Researcher: The target is the hybrid sensory histidine kinase TorS from Enterobacteriaceae.

Target sequence: MIGFSAHVIDETLRQRTSSLFRGIIPKPVPREVLGQLLAHYLQLQVNNDQSLDVSQLNEDAQLMGTEKIHEWLVLFTQHALPLLDEIDIARASQDSEKIKRAAHQLKSSCSSLGMHIASQLCAQLEQQPLSAPLPHEEITRSVAALEAWLHKKDLNAI

Starting minibinder: SEEEEEEDEDEEERRRRLKYLQFMEGALEEKVKMYRKNLHSPQSRRWYRRFRRDLREVRRELRAL

Modelled complex:
Amino acid sequence: MIGFSAHVIDETLRQRTSSLFRGIIPKPVPREVLGQLLAHYLQLQVNNDQSLDVSQLNEDAQLMGTEKIHEWLVLFTQHALPLLDEIDIARASQDSEKIKRAAHQLKSSCSSLGMHIASQLCAQLEQQPLSAPLPHEEITRSVAALEAWLHKKDLNAI
Amino acid sequence: SEEEEEEDEDEEERRRRLKYLQFMEGALEEKVKMYRKNLHSPQSRRWYRRFRRDLREVRRELRAL
């Protein structure tokens, strides 16, 4: 273990996660370049299709189109980041009621986008706000998986 | 001041929560509408019932703000 602590390393990972969300959604990056970078970075993570309820997402795409799902994902990440930050602050201050409220909101948002594992973690956090595992990494993984799933749909539609 | 700064953060939190809940209401309303026309399997009926339940919950939370 490094001499200064895992806490410093953990905080760096959180900052990188936040930057990845913002870099993916609002930046004008050529779609092909973004897709290739994400696919390469996520080969260790995206092949875990268990993060997504693909059957639900396929039906959503059939009924609403993939562009609607992408718009939903963009809005989800804009609202989820503040909730995840709120959970971090409230966990450090042991404010169980704030954690419960934020987890409750994330649970429904995740479920609606087919992020069923993230939704289960949010449900656990809602029930055990001071001790349950945090959903941050699973939400990040699920967002990346959904971006990759959307990119794959775009390539097949051409 | 710290009191003014704390009140600004509380109001921004409430505004973010309101914006999020309004988005969720609109998205779930569209989803419910589309699935209602396409209940072709037990699985799609389960999803439809869940989205309706979530929509009721979001509306309840909006009224509580």
């Amino acid at each position: 273990m490094i001499g200064f602590s895992a806490h410093v390393i953990d905080e760096t990972l959180r900052q990188r996660t936040s930057s990845l969300f913002r870099g993916i959604i609002p930046k004008p990056v050529p779609r092909e370049v973004l897709g290739q970078l994400l696919a390469h970075y996520l080969q260790l993570q995206v092949n875990n299709d268990q993060s997504l309820d693909v059957s639900q997402l396929n039906e959503d795409a059939q009924l609403m189109g993939t562009e609607k799902i992408h718009e939903w994902l963009v809005l989800f990440t804009q609202h989820a980041l503040p909730l995840l930050d709120e959970i971090d602050i409230a966990r450090a201050s042991q404010d169980s009621e704030k954690i419960k409220r934020a987890a409750h909101q994330l649970k429904s948002s995740c479920s609606s986008l087919g992020m069923h594992i993230a939704s289960q973690l949010c449900a656990q956090l809602e029930q055990q706000p001071l001790s349950a595992p945090l959903p941050h990494e699973e939400i990040t993984r699920s967002v990346a998986a959904l971006e990759a799933w959307l990119h794959k749909k775009d390539l097949n539609a051409i | 001041s710290e009191e003014e700064e704390e009140e600004d953060e509380d109001e921004e939190e409430r505004r973010r929560r309101l914006k999020y809940l309004q988005f969720m209401e609109g998205a779930l309303e569209e989803k419910v509408k589309m699935y209602r026309k396409n209940l072709h399997s037990p699985q799609s009926r389960r999803w439809y019932r869940r989205f309706r339940r979530d929509l009721r919950e979001v509306r309840r939370e909006l009224r509580a703000l």

Modeller: All structures and binding effects here are computed predictions, with no experimental measurements behind them.

Researcher: The first round changes binder Arg50 to Lys. The arginine, in helix 2, hydrogen-bonds to target Gln56 and Ser111. Does that weaken or strengthen the grip?

Modeller: It is predicted to weaken it, so the starting design remains the parent sequence. Lysine reaches only Ser111, perhaps because its single amino group bridges partners less readily than arginine's broad tip.

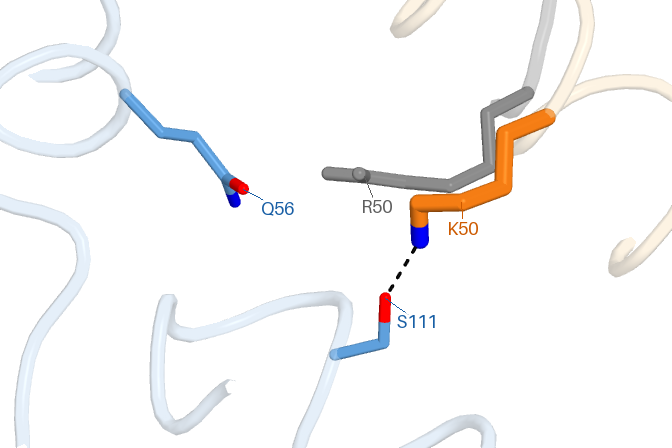
Arg50 to Lys near target Gln56 and Ser111, with the old side chain gray, the new one orange and target residues blue. Each close-up shows one of several predicted models, with close polar atoms joined by dashes; the discussion ignores those that don't recur across predictions.

Researcher: Next come Phe23 to Val and Glu30 to Arg, in helix 1. Phe23 rests against target Trp72 and Leu75, while Glu30 touches target Met64 and forms a salt bridge with Lys68. Better, worse or the same?

Modeller: Far worse, with no reliable complex predicted. Valine probably leaves a gap, and arginine may repel Lys68, but either change could be responsible.

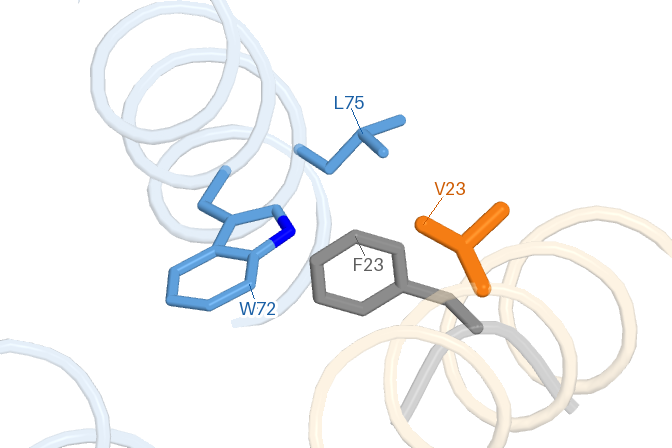
Phe23 to Val beside target Trp72 and Leu75.

Researcher: What's the verdict on Lys31 to Glu with Gln43 to Glu? Lys31, in helix 1, pairs with target Asp60, lies against Met64 and Trp72, and hydrogen-bonds to Ser112's backbone. Gln43, in helix 2, grazes target Ser55.

Modeller: Very unfavourable: the predicted binding mode becomes uncertain. I suspect the charge reversal facing Asp60, though it isn't tested alone.

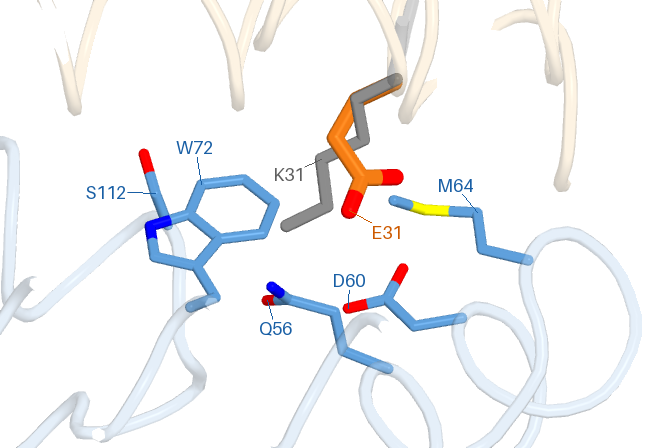
Lys31 to Glu, overlaid on the earlier pose, with target Asp60, Met64, Trp72 and Ser112.

Researcher: Would you expect Met34 to Arg plus Glu57 to Thr to loosen the hold? Met34, in helix 1, contacts target Leu63, and Glu57, in helix 2, hydrogen-bonds to target His104.

Modeller: Yes, greatly, and no dependable pose is predicted. A charge against Leu63 may be costly, as may shortening the partner of His104.

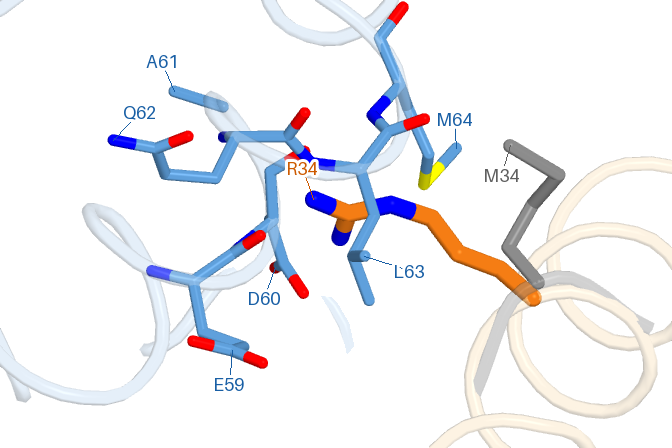
Met34 to Arg, overlaid on the earlier pose, near target Leu63 and Met64.

Researcher: Say whether Glu30 to Arg with Tyr35 to Ile hurts or helps. Glu30 pairs with target Lys68. Tyr35, in helix 1, lies against target Glu59 and Leu63 and hydrogen-bonds to Asp60.

Modeller: It hurts predicted binding badly, leaving the binder's placement unclear. Arginine cannot form that salt bridge, nor isoleucine that hydrogen bond, so both are suspects.

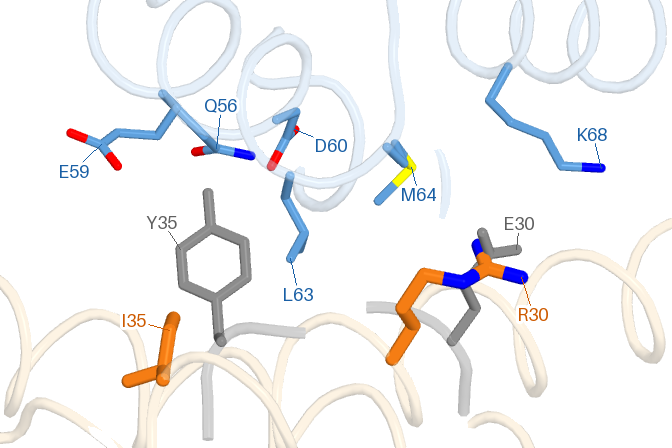
Glu30 to Arg and Tyr35 to Ile near target Glu59, Asp60, Leu63 and Lys68.

Researcher: Binder His40, in the loop between the helices, hydrogen-bonds to target Glu59. Does His40 to Lys weaken or strengthen the grip?

Modeller: It strengthens the predicted grip, and this becomes the parent sequence. Lys40 makes no lasting contact, but binder Ser44 now hydrogen-bonds to Glu59. Extra positive charge near this acidic patch may also help.

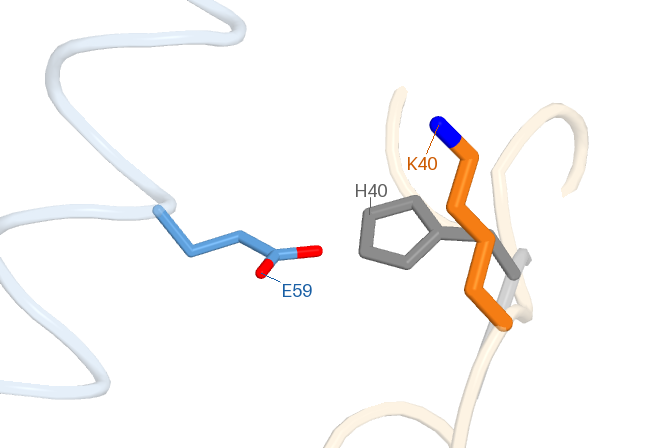
His40 to Lys near target Glu59.

Researcher: How does Glu13 to Ile with Tyr35 to Gln compare with the new parent sequence? Glu13, in helix 1, sits near the like-charged target Glu86, and Tyr35 contacts target Glu59, Asp60 and Leu63.

Modeller: Much worse, by prediction. Ile13 meets target Pro82, but Gln35 only brushes Glu59. Binder Met24, Leu28 and Asn38 also lose contacts with target Ser108, Trp72 and Leu63, respectively. Losing the tyrosine probably outweighs any relief of repulsion.

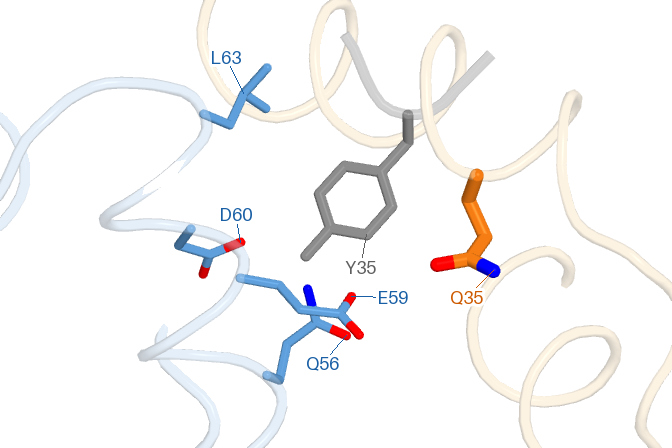
Tyr35 to Gln near target Glu59, Asp60 and Leu63.

Researcher: And the verdict on Tyr35 to Asp alone, replacing the ring that lies on target Glu59 and Leu63 and bonds to Asp60?

Modeller: Strongly unfavourable, with no convincing complex predicted, and here position 35 alone is responsible. Aspartate likely gives up the ring's packing while bringing negative charge toward two acids.

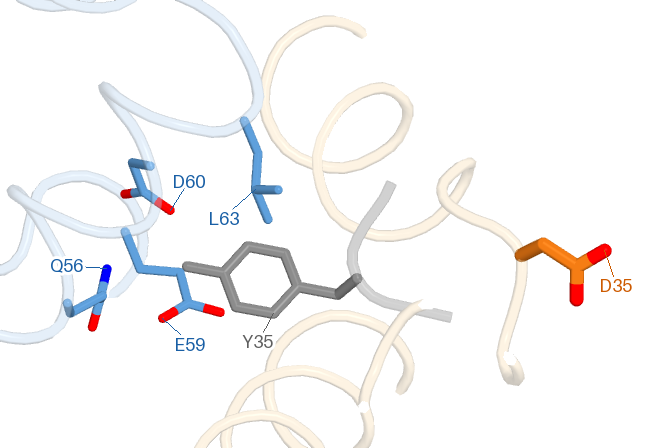
Tyr35 to Asp, overlaid on the earlier pose, with target Glu59, Asp60 and Leu63.

Researcher: Would Tyr35 to Gln with Glu61 to Arg loosen the hold? Tyr35 has those same partners, and Glu61, in helix 2, skims target His104 and Gln105.

Modeller: Yes, severely: the prediction finds no trustworthy pose. Both Gln35 variants fare poorly, suggesting that a flexible amide cannot replace the ring.

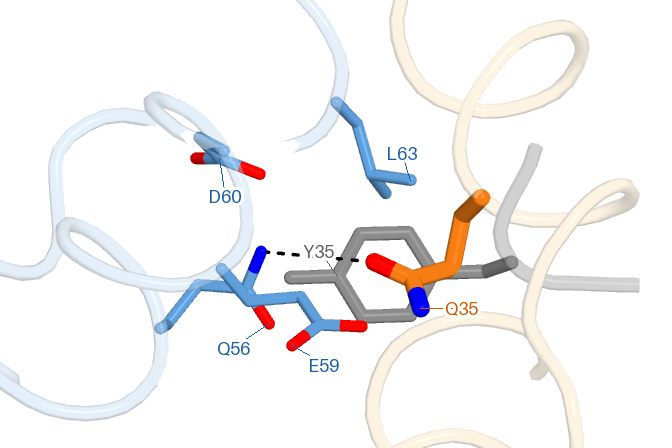
Tyr35 to Gln beside target Glu59, Asp60 and Leu63.

Researcher: Do Tyr20 to Asn and Glu61 to Pro hurt or help? Tyr20, in helix 1, contacts target Leu75, Phe76 and His79 and hydrogen-bonds to Trp72 and Ser109. Glu61 hardly reaches target His104 and Gln105.

Modeller: They help predicted binding, and both enter the parent sequence. Asn20 keeps the Ser109 bond and sits against His79 and Ala80, while Pro61 has no stable contact. Binder Arg16 gains a salt bridge to target Glu86, and binder Lys19 meets His79, although binder Phe23 and Met24 shed some contacts. The smaller residue may let helix 1 settle differently, but neither change can take sole credit.

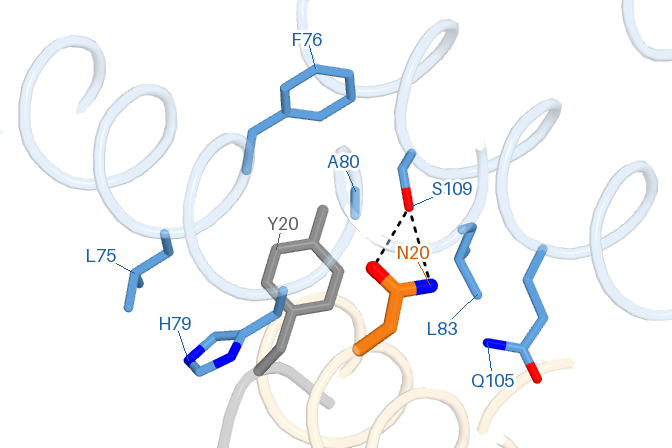
Tyr20 to Asn near target Phe76, His79, Ala80 and Ser109.

Researcher: Now Asn38 to Tyr with Arg50 to Tyr. Asn38, in the loop, touches target Leu63, and Arg50 bonds to target Gln56. Weaker or stronger?

Modeller: Far weaker in the prediction, with no settled binding mode. Either ring might crowd its site.

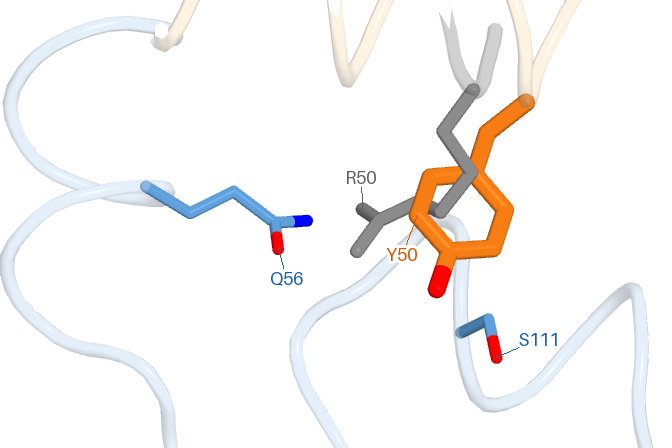
Arg50 to Tyr near target Gln56 and Ser111.

Researcher: Arg50 to Lys returns on the current parent sequence, where the arginine bonds only to target Gln56. Better, worse or the same?

Modeller: About the same by prediction, so Arg50 stays. Lysine bonds to target Ser111 instead, and binder Asn20 gains bonds to target Gln105 and His79's backbone. Lysine now trades one partner for another, whereas earlier it lost one, which may explain the difference.

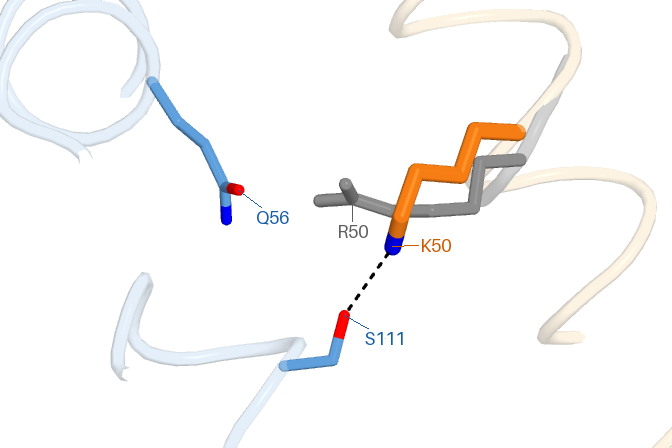
Arg50 to Lys beside target Gln56 and Ser111.

Researcher: What's the verdict on Trp47 to Ile with Glu57 to Thr? Trp47, in helix 2, covers target Ser55, Gln56 and Glu59, while Glu57 now only grazes target His104.

Modeller: Very unfavourable, with no credible pose predicted. Branched isoleucine may cover this surface poorly, though Thr57 appears in two poor variants and could contribute.

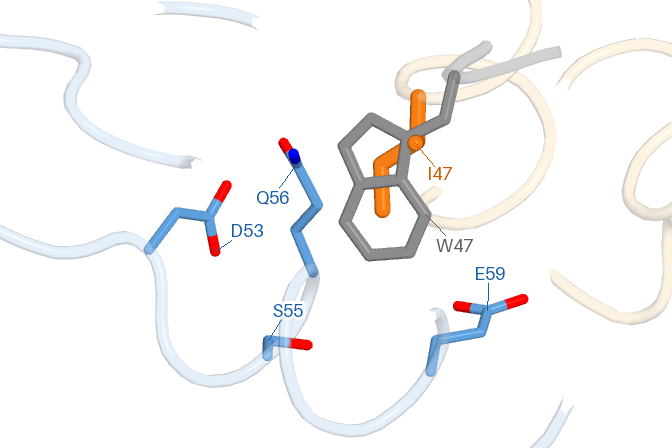
Trp47 to Ile near target Ser55, Gln56 and Glu59.

Researcher: Would you expect Asn38 to Trp alone, at the loop's contact with target Leu63, to loosen the hold?

Modeller: Yes, sharply, and the predicted placement is unreliable. Together with the tyrosine variant, this suggests that large rings don't fit here or disturb the loop's shape.

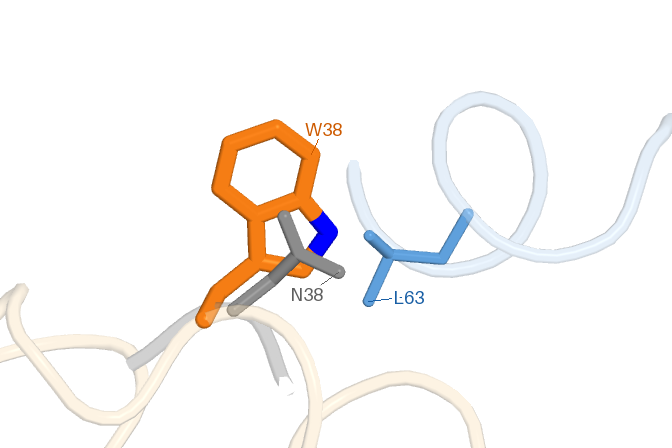
Asn38 to Trp, overlaid on the earlier pose, with target Leu63.

Researcher: Say whether Lys19 to Leu with Met34 to Leu hurts or helps. In helix 1, Lys19 touches target His79, and Met34 touches target Leu63 and Met64.

Modeller: Neither, in the prediction, and the parent sequence stands. Both leucines keep those contacts, though binder Glu30 loses Met64. Another nonpolar side chain apparently serves at 34.

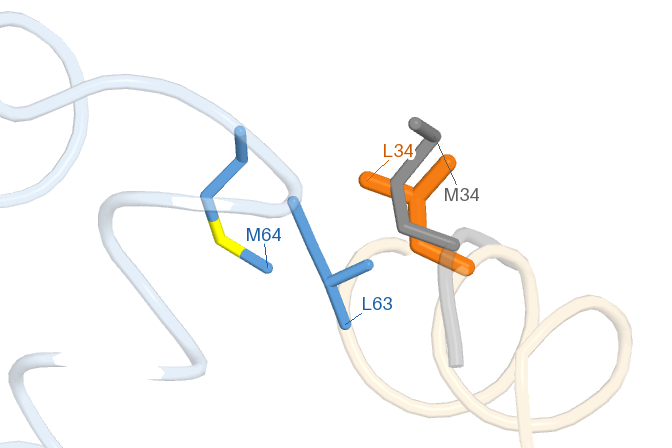
Met34 to Leu beside target Leu63 and Met64.

Researcher: Do Arg17 to Leu and Lys31 to Arg weaken or strengthen the grip? Arg17, in helix 1, contacts target Gln105 near the positive Arg101. Lys31 engages target Asp60, Met64, Trp72 and Ser112.

Modeller: The predicted grip is essentially unchanged, so neither is kept. Leu17 lies against Arg101 and Gln105. Arg31 retains lysine's contacts and adds a bond to Ser112, and binder Asn20 picks up target Leu83 and Gln105. The extra contacts bring no evident gain, but position 31 seems to accept either positive residue.

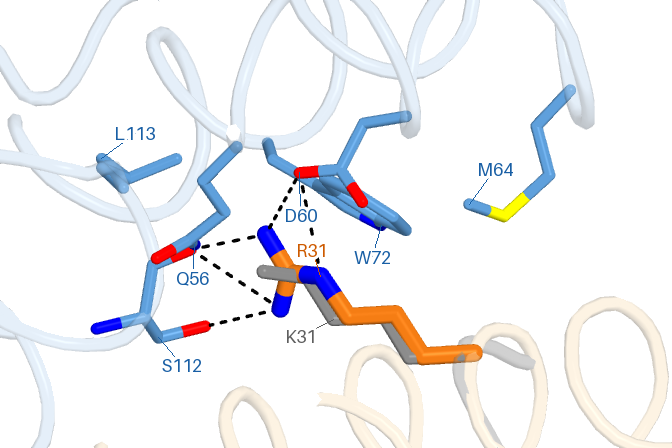
Lys31 to Arg near target Asp60, Met64, Trp72 and Ser112.

Researcher: Is Glu9 to Trp with Tyr35 to Phe better, worse or the same? Glu9, in helix 1, has no regular partner. Tyr35 lies on target Glu59, Leu63 and Met64 and bonds to Asp60.

Modeller: Far worse, with no clear pose predicted. Phenylalanine keeps the ring but lacks the hydroxyl, which points to the Asp60 bond, although Trp9 may share the blame.

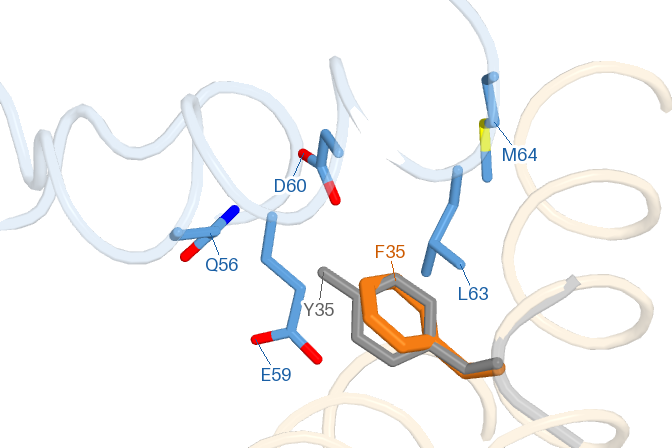
Tyr35 to Phe near target Glu59, Asp60, Leu63 and Met64.

Researcher: What's the verdict on Ala27 to Met with Trp47 to Phe? Ala27, in helix 1, touches target Trp72, and Trp47 covers target Ser55, Gln56 and Glu59.

Modeller: Favourable: predicted binding improves, and both join the parent sequence. Met27 reaches Trp72 plus target Ser112 and Leu113, plausibly filling space that alanine leaves empty. Phe47 keeps Ser55 and Gln56 but loses Glu59, and binder Glu30 loses target Met64. The two changes' contributions can't be separated.

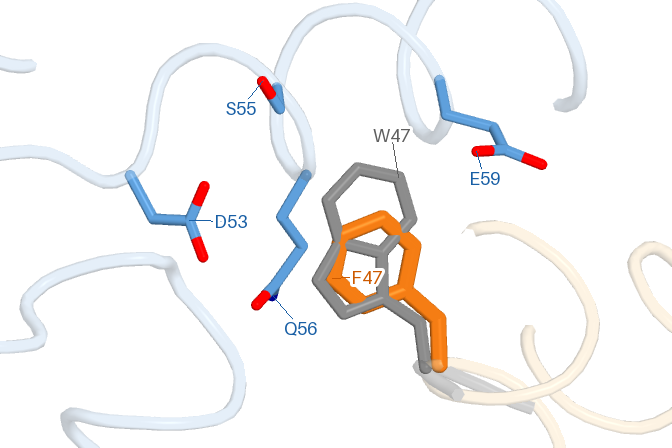
Trp47 to Phe near target Ser55, Gln56 and Glu59.

Researcher: Would Met27 to Leu with Met34 to Gln loosen the hold? Met27 contacts target Trp72, Ser112 and Leu113, and Met34 contacts target Leu63 and Met64.

Modeller: Yes, considerably, with no firm pose predicted, so both methionines stay. Branched leucine may fit poorly at 27, or polar glutamine may not suit the nonpolar patch facing 34.

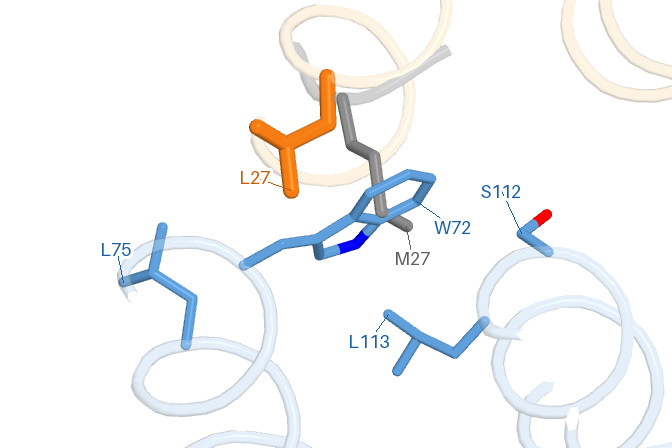
Met27 to Leu near target Trp72, Ser112 and Leu113.

Researcher: Which design comes out best overall?

Modeller: The one carrying Tyr20 to Asn, Ala27 to Met, His40 to Lys, Trp47 to Phe and Glu61 to Pro. It is predicted to bind far better than the start, with a confidently modelled interface.

Final sequence: SEEEEEEDEDEEERRRRLKNLQFMEGMLEEKVKMYRKNLKSPQSRRFYRRFRRDLREVRRPLRAL

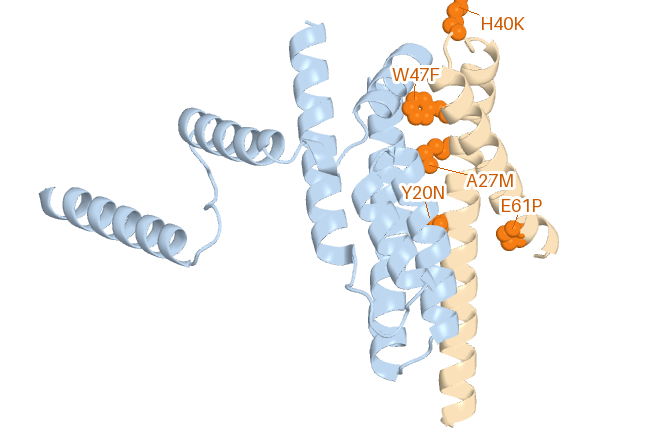
The final complex, with the target pale blue, the binder pale orange and side chains that differ from the start as orange spheres.

Researcher: What does this target want from a binder?

Modeller: The predictions favour nonpolar packing along helix 1: Phe23 and Met27 around target Trp72, and methionine or leucine at 34 against target Leu63 and Met64. Target Asp60 appears to want both a positive residue at 31 and Tyr35's hydroxyl, and every variant lacking that tyrosine fares much worse.

Around that core, they favour binder Asn20 bonding to target Ser109, Glu30 pairing with target Lys68, Arg16 with target Glu86, and Lys40 in the loop. In helix 2, an aromatic at 47 and Arg50 meet target Gln56, while Ser44 bonds to target Glu59.

They argue against bulky rings at binder position 38 and an acid at 35. Less certainly, since the changes come in pairs, they also disfavour charge reversals at 30 or 31, polar residues at 34, and smaller branched side chains at 23 or 47.